# Changing a minibinder against a Holophagaceae translational machinery protein

The target is a translational machinery protein from Holophagaceae, or possibly one domain of it. The site combines an exposed strand edge with a neighbouring helix, and its surface mixes charged and hydrophobic side chains.

Target sequence: MIVNAGVWIDNLKALVVIVFDGGEKKLEIQAEPGPRPGQFTRFYTEVIQVLRDAESILIFGPGQAKEDLRAHLQRARLQDKVLGVEPAEAMTDPQFMAKVRERFQHPGGHLGTA

The binder is a 71-residue miniprotein.

Starting sequence: SIELLVNGKLVWRLELDDDTITITRTPEEEDEEELSEEELEKAYEILRKFIRFLLRLLIEEDEEEKEEENQ

In silico complex, binder last:
């Protein structure tokens, strides 16, 4: 019921890692390009359906898609749940899942400046 | 897999594989088949309900196994 989410997003897919008390699960949403411009708006909206129930959201990715997703989340009035948007280079799925788990276990709290 | 239809047209396929839910949008035909904003809103609501259902199914299965091992 209460979950946190980390999202890897680029122009090809979004990999969403859902972190809960007992572990994590992942979802993959593919951004299949169609013959139409605007396919990415639907892609971001699909990703938001996964993220809507999350308590906290972290967004990662190498390009503009992470900023576009953040803008869509702001329009959906979910911006207060976004803890960060961070550039990231390609990594394997297990590496990303570990990164998300670490971030939600200790989201920078031990350095002292809240 | 689960296939979600809106107005009789397949829109999304949800596949469950091990610990991964994969959501694939059906490629649109080049000619038309565009949904109205109202139809899209309902379609996303349905998609969200199935995402919740699949996630809950996976989480509950893992919790039941871990409770038996820890007890």

All structures here are modelled, and every statement about binding is a prediction drawn from a computed interface, not a measurement.

In the starting model, the binder's third strand pairs backbone to backbone with target K26, E28 and Q30. Its second helix lies across target T45, Q49, V50 and D53 and reaches to target F20 and K25. Each mutant is made from, and compared with, the best design so far, called the incumbent.

## I21K + K66A

Binder I21, in the third strand, forms backbone hydrogen bonds with target K26 and E28 and rests against target L27. Binder K66, in the second helix, hydrogen-bonds to the backbone of target G22. The I21K + K66A mutant is predicted to lose much of its affinity.

The model no longer places the binder with confidence, so there are no new contacts to read. A lysine beside a hydrophobic leucine is a plausible culprit, but alanine also removes the group that bonded to target G22. The starting design stays.

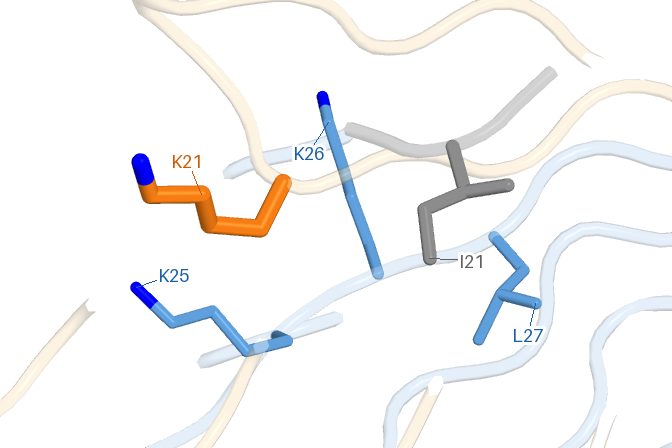
I21K near target K25, K26 and L27, laid onto the earlier pose, with the old side chain gray, the new one orange and target residues blue. These views use one predicted model apiece and draw its polar contacts as dashes; the text goes by what most predictions agree on, which may be fewer bonds.

## E32Y + R48H

Binder E32, in the first helix, has no lasting contact with the target. Binder R48, in the second, hydrogen-bonds to target Q49 and lies against it and target R52, bringing positive charges close together. Once E32Y + R48H is made, the modelled interaction is strengthened.

H48 keeps both neighbours and hydrogen-bonds to target D53, while Y32 makes no steady contact. Histidine is mostly neutral, so it probably relieves the repulsion while still offering a polar group, though neither change is tested alone. Both are carried forward in the new incumbent.

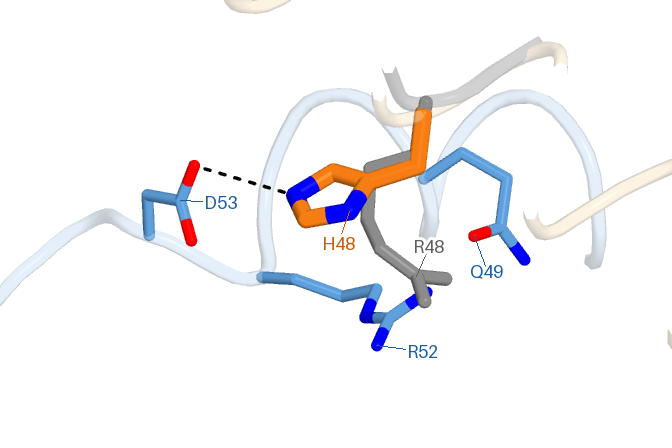
R48H beside target Q49, R52 and D53.

## I23L + L47I

Binder I23 pairs its backbone with target E28 and Q30, and its side chain meets target I29 and E46. Binder L47, in the second helix, touches target E46 and Q49. I23L + L47I is expected to weaken the complex greatly.

L23 keeps the pairing and target I29 but loses target E46, and I47 loses steady contact altogether. Binder Y44 and I51 also let go of target Q49. The swaps only move a branch point, which suggests that shape matters here. Isoleucine also tends to suit strands and leucine helices, and this mutant goes against both preferences.

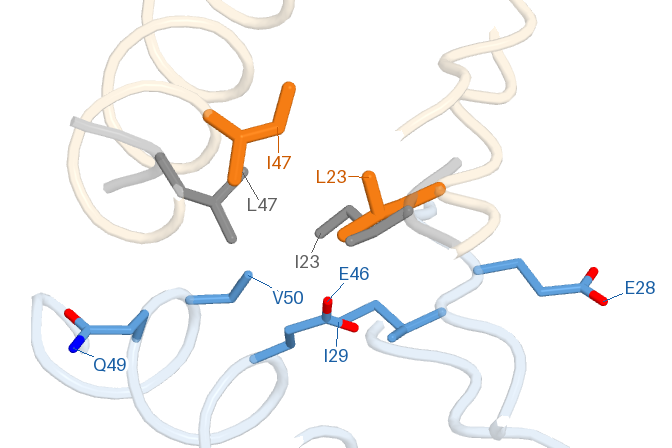
I23L and L47I among target E28, I29, E46, Q49 and V50.

## T20S

Binder T20, in the third strand, leans on target K26. Introducing T20S lowers predicted binding.

Serine still reaches that lysine, while elsewhere binder I23 loses target E46 and binder Y32 gains target R42. The contacts offer no clear explanation. Threonine's extra methyl group may help by covering more surface and favoring the strand conformation.

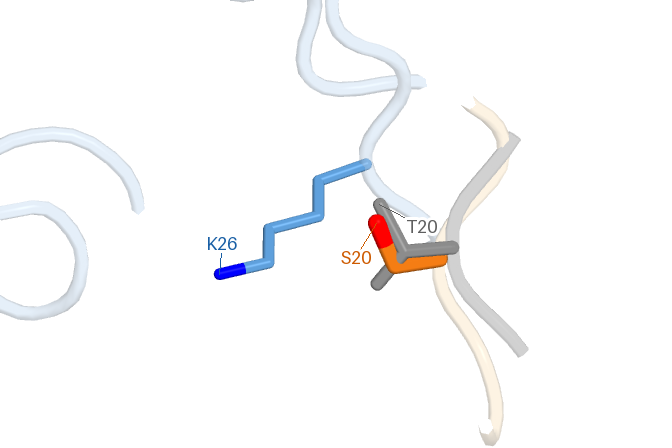
T20S next to target K26.

## I21E + R52N

In the incumbent, binder I21 contacts target L27 and pairs with the backbone of target E28, while binder R52, in the second helix, forms a salt bridge with target D53. The I21E + R52N mutant is predicted to bind less avidly than the incumbent.

E21 forms a salt bridge with target K25, and N52 hydrogen-bonds to target D53. The pose shifts, with binder I23 moving from target I29 to L27 and binder R25 now pairing with target E28. As with lysine, a charge at position 21 accompanies a disturbed pose, hinting that this spot needs a hydrophobic residue. The lost bridge at position 52 may also contribute.

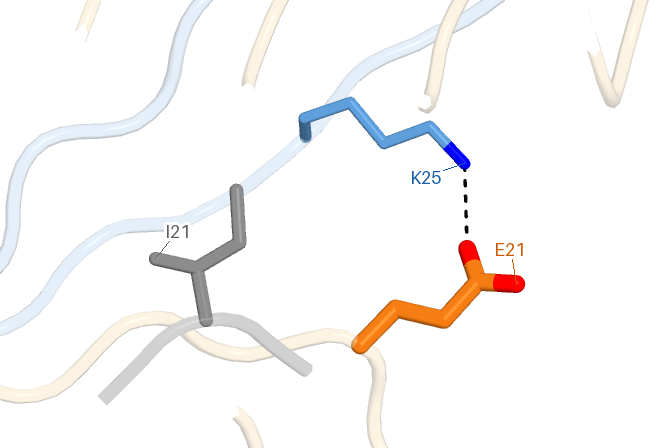
I21E near target K25, with the old binder laid onto the new pose.

## Y44A

Binder Y44, in the second helix, spreads over target T45, E46 and Q49. The Y44A mutant is predicted to lose affinity.

Of those neighbours, alanine reaches only target Q49. With no other change involved, the likely reason is that the broad ring covers a stretch of the target helix that a methyl group cannot.

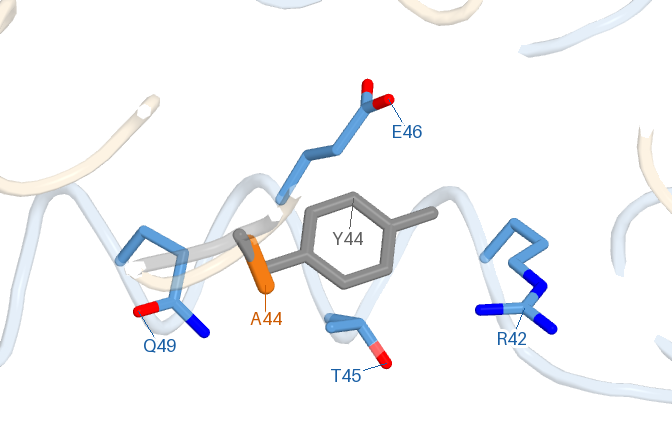
Y44A facing target R42, T45, E46 and Q49.

## P27A

Binder P27, in the loop after the third strand, only grazes target E32 and P33. Once P27A is made, the computed interaction is strengthened.

Alanine has no steady contact of its own. Elsewhere, binder W12 hydrogen-bonds to target E46 and binder D19 pairs with the backbone of target K26, both as in the starting design, while binder I23 loses its backbone bond to target Q30. The effect looks indirect: removing proline's ring may let the loop and strand settle differently. This mutant becomes the incumbent.

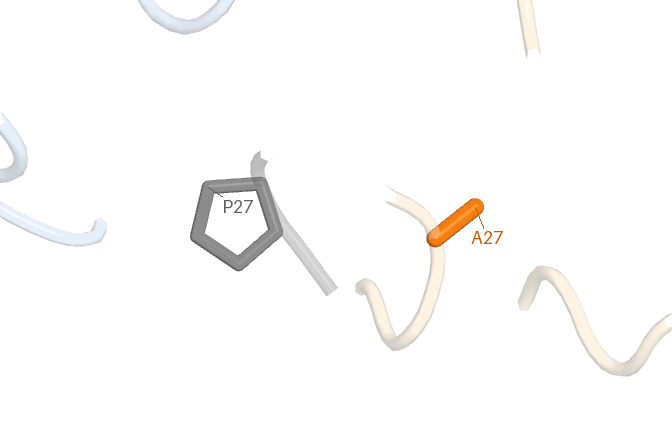
P27A, with the old binder laid onto the new pose and no target residue close enough to draw.

## D19Y + I51T

Binder D19, in the loop before the third strand, bonds through its backbone to target K26. Binder I51, in the second helix, sits against target Q49 and V50. D19Y + I51T is expected to weaken the complex.

Y19 keeps the backbone bond, but T51 retains only target V50, and a salt bridge from binder E45 to target R52 disappears. The smaller, more polar threonine probably fills its space less well, although the tyrosine may share the blame.

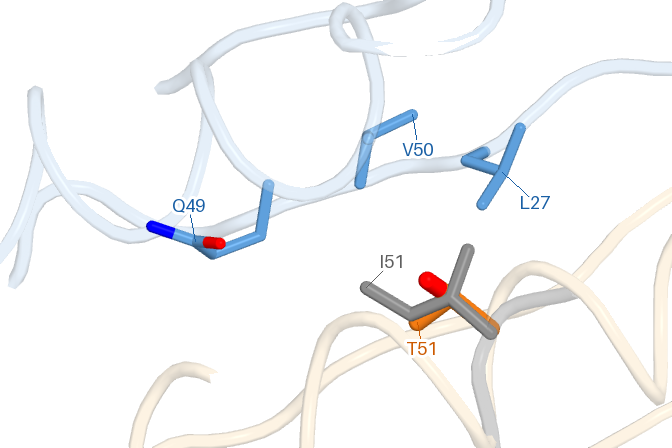
I51T near target L27, Q49 and V50.

## I51N

This change alters binder I51 alone, again at its contact with target Q49 and V50. Introducing I51N lowers modelled binding.

Asparagine merely brushes target L27, Q49 and V50. Together with the threonine result, this suggests that the space between the target's strand and helix calls for hydrophobic bulk.

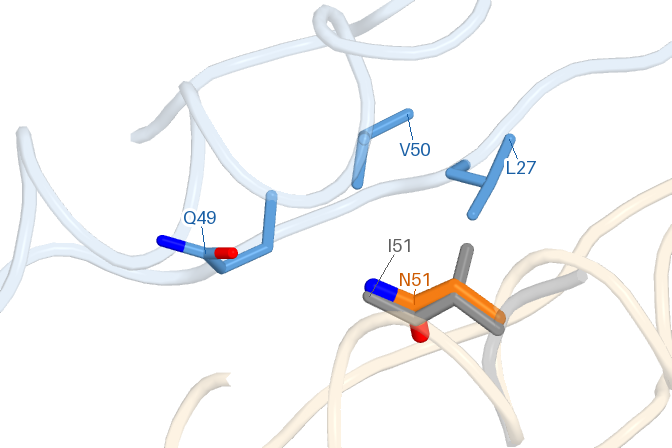
I51N near target L27, Q49 and V50.

## E29P

Binder E29, early in the first helix, forms a salt bridge with target R42. The E29P mutant is expected to bind about as well as the incumbent.

Proline gives up the bridge but lies against the same arginine. An exposed salt bridge may be worth little here, and proline is often tolerated at the start of a helix. The incumbent keeps E29.

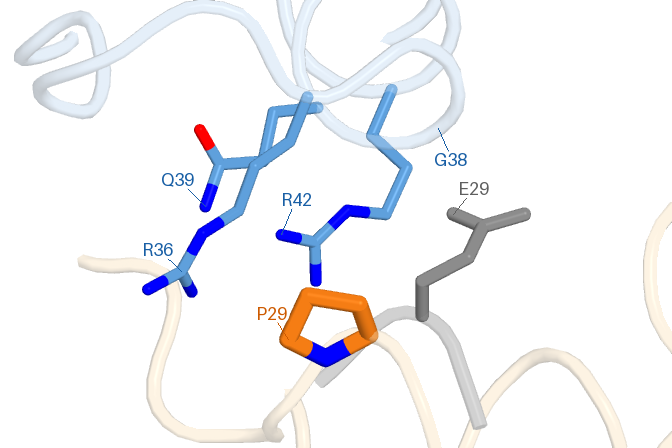
E29P near target R36, G38, Q39 and R42.

## E29L + Y44L

Binder E29 bridges to target R42, and binder Y44 now covers target T45 and Q49. The E29L + Y44L mutant is predicted to suffer a large loss of affinity.

L29 touches target G38 instead, and L44 keeps both of the tyrosine's neighbours. Since proline showed the bridge to be dispensable and Y44A was costly alone, suspicion falls on the missing ring. Still, the contacts do not explain so large a drop, and leucine at position 29 may do its own harm.

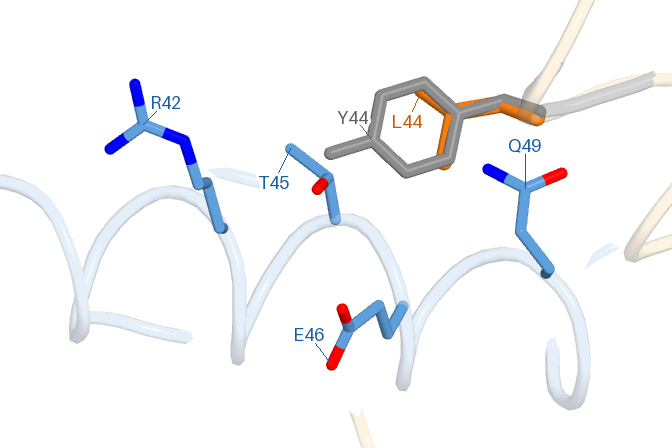
Y44L facing target R42, T45, E46 and Q49.

## A27V + L40Q

Binder A27 has no persistent target contact, and binder L40, in the second helix, just skims target R42. Once A27V + L40Q is made, the predicted interaction is undermined.

V27 now grazes target R42, Q40 has no steady contact, and binder R25 comes close to the like charge of target R42. These small shifts give no firm reason. Valine may restrict the loop, as proline perhaps did, or losing leucine may loosen the binder's own packing.

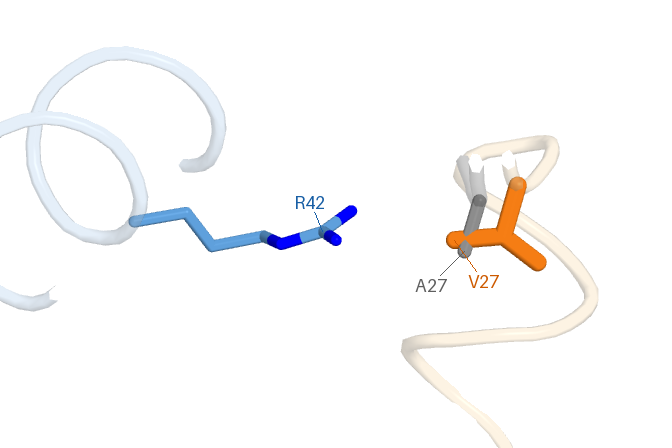
A27V near target R42.

## R25W + Y32E

Binder R25, at the end of the third strand, lies against target R42, F43 and E46 and forms a salt bridge with the last. Binder Y32 now rests on target R42. R25W + Y32E is expected to weaken the complex severely.

W25 touches only target E46. Binder E32 bridges to target R42, but binder E29 loses its own bridge there, and binder W12 loses target E46. The bulky tryptophan may crowd this corner, and giving up the tyrosine may add to the cost.

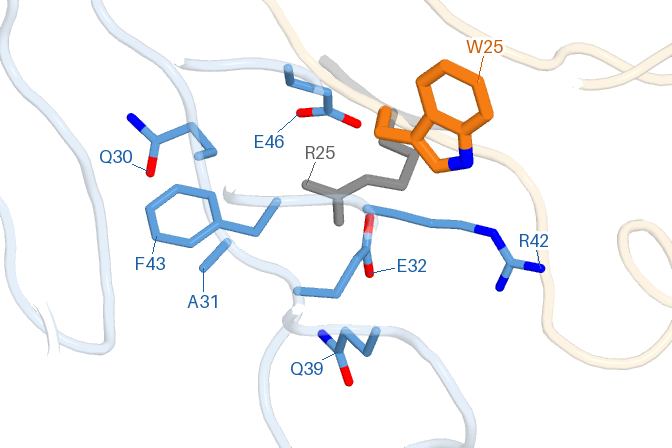
R25W among target Q30, A31, E32, Q39, R42, F43 and E46.

## T22V + R25P

Binder T22, in the third strand, lightly touches target E28, while binder R25 has its contacts with target R42, F43 and E46. Introducing T22V + R25P raises predicted binding.

P25 lies against target Q30 and E32, and V22 only skims target E28 and Q30. Binder I23 recovers its backbone bond to target Q30 and binder A27 gains one to target R36, although binder D19 loses its bond to target K26.

The arginine's salt bridge is evidently not essential, so its loss alone is unlikely to explain the tryptophan mutant. Compact proline may seat the strand's end better, and valine favors strands, but the credit cannot be divided. Both changes join the incumbent.

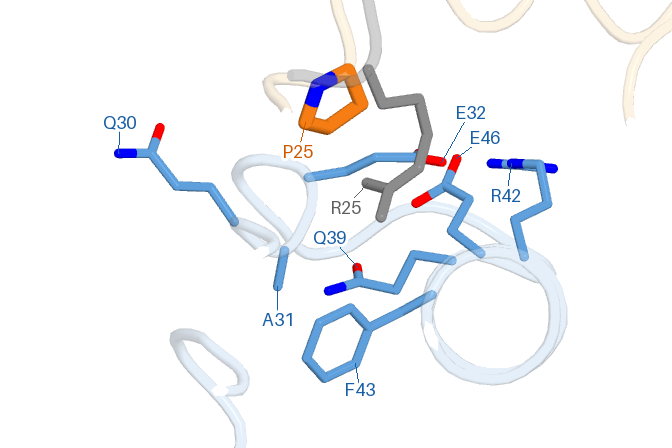
R25P among target Q30, A31, E32, Q39, R42, F43 and E46.

## T24R + Y44A

Binder T24, in the third strand, makes slight contact with target Q30, and binder Y44 covers target T45 and Q49. The T24R + Y44A mutant is predicted to bind far less avidly than the incumbent.

R24 lies along target Q30 and hydrogen-bonds to it, while A44 loses target T45. Binder A27 and E28 both lose their bonds to target R36. The missing ring probably costs something again, and the arginine may add to the damage by disturbing the nearby loop.

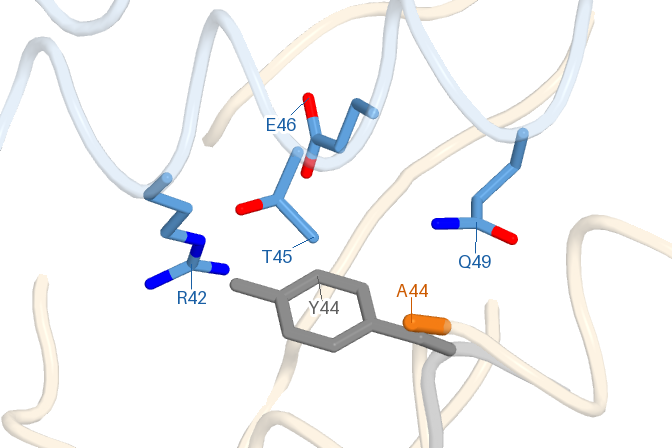
Y44A facing target R42, T45, E46 and Q49.

## H48F + R52E

Binder H48 touches target Q49 and R52 and hydrogen-bonds to target D53, which also forms a salt bridge with binder R52. The H48F + R52E mutant is predicted to lose affinity sharply.

F48 keeps the packing but cannot make the hydrogen bond, and E52 puts a negative charge beside target D53. The loop's bonds to target R36 go too. Leaving the aspartate without these partners and facing a like charge is the probable cause.

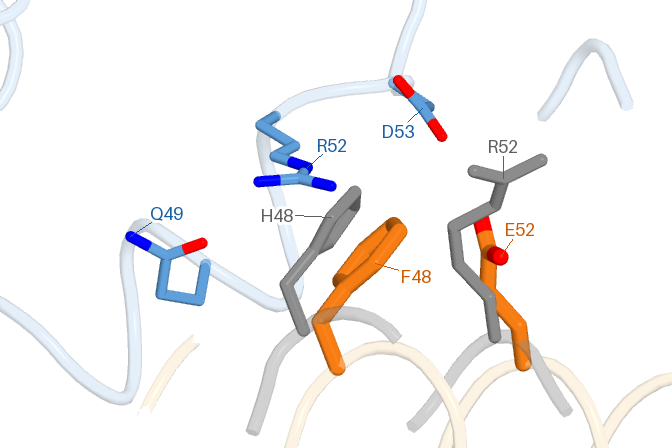
H48F and R52E beside target Q49, R52 and D53.

## T24Q + H48D

Binder T24 grazes target Q30, while binder H48 sits against target Q49 and R52 and bonds to target D53. Once T24Q + H48D is made, the modelled interaction is badly undermined.

Q24 still only grazes target Q30. D48 hardly reaches target Q49 and R52 and makes no bond to target D53, and the bonds to target R36 are lost as well. Aspartate is probably too short and wrongly charged for this spot, though both mutants that replace T24 fare poorly, so that change may matter too.

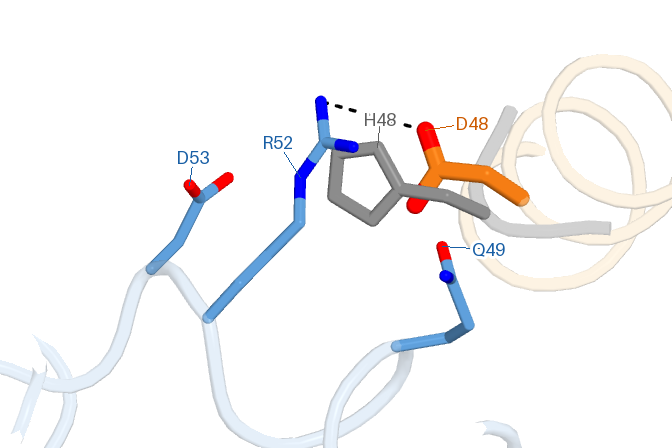
H48D beside target Q49, R52 and D53.

## What the target wants

The best design overall carries T22V + R25P + P27A + E32Y + R48H. It is predicted to bind far better than the start, with a confidently modelled interface.

Final sequence: SIELLVNGKLVWRLELDDDTIVITPTAEEEDYEELSEEELEKAYEILHKFIRFLLRLLIEEDEEEKEEENQ

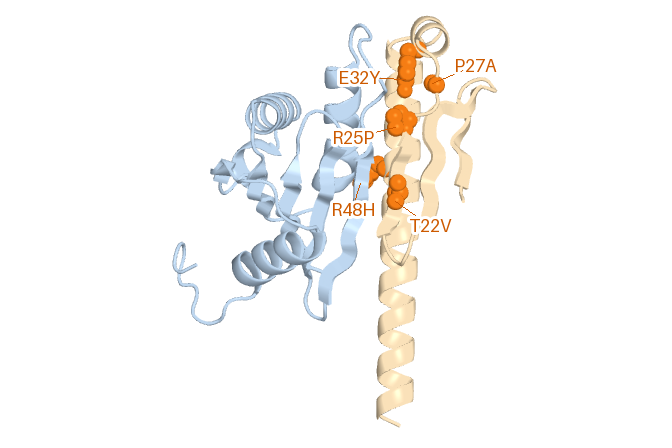
The final complex, with the target pale blue, the binder pale orange and side chains that differ from the start as orange spheres.

The predictions favor a binder strand paired with target K26, E28 and Q30, with isoleucines at binder positions 21 and 23 against target L27 and I29, and threonine over serine at 20. Charge at 21 and longer side chains at 24 appear only in poorer designs, always alongside another change. Where the strand ends, the models favor compact residues, proline at 25 and alanine at 27, over tryptophan and valine respectively. Position 29 can do without its salt bridge.

On the binder's second helix, the predictions favor a broad ring at 44 over target T45 and Q49, leucine at 47, and hydrophobic bulk at 51 against target V50. Small or polar replacements do poorly at 44 and 51, respectively. Around target D53, the favored pair is histidine at 48 and arginine at 52, which supply a hydrogen bond and an opposite charge, and acidic side chains at either position look best avoided.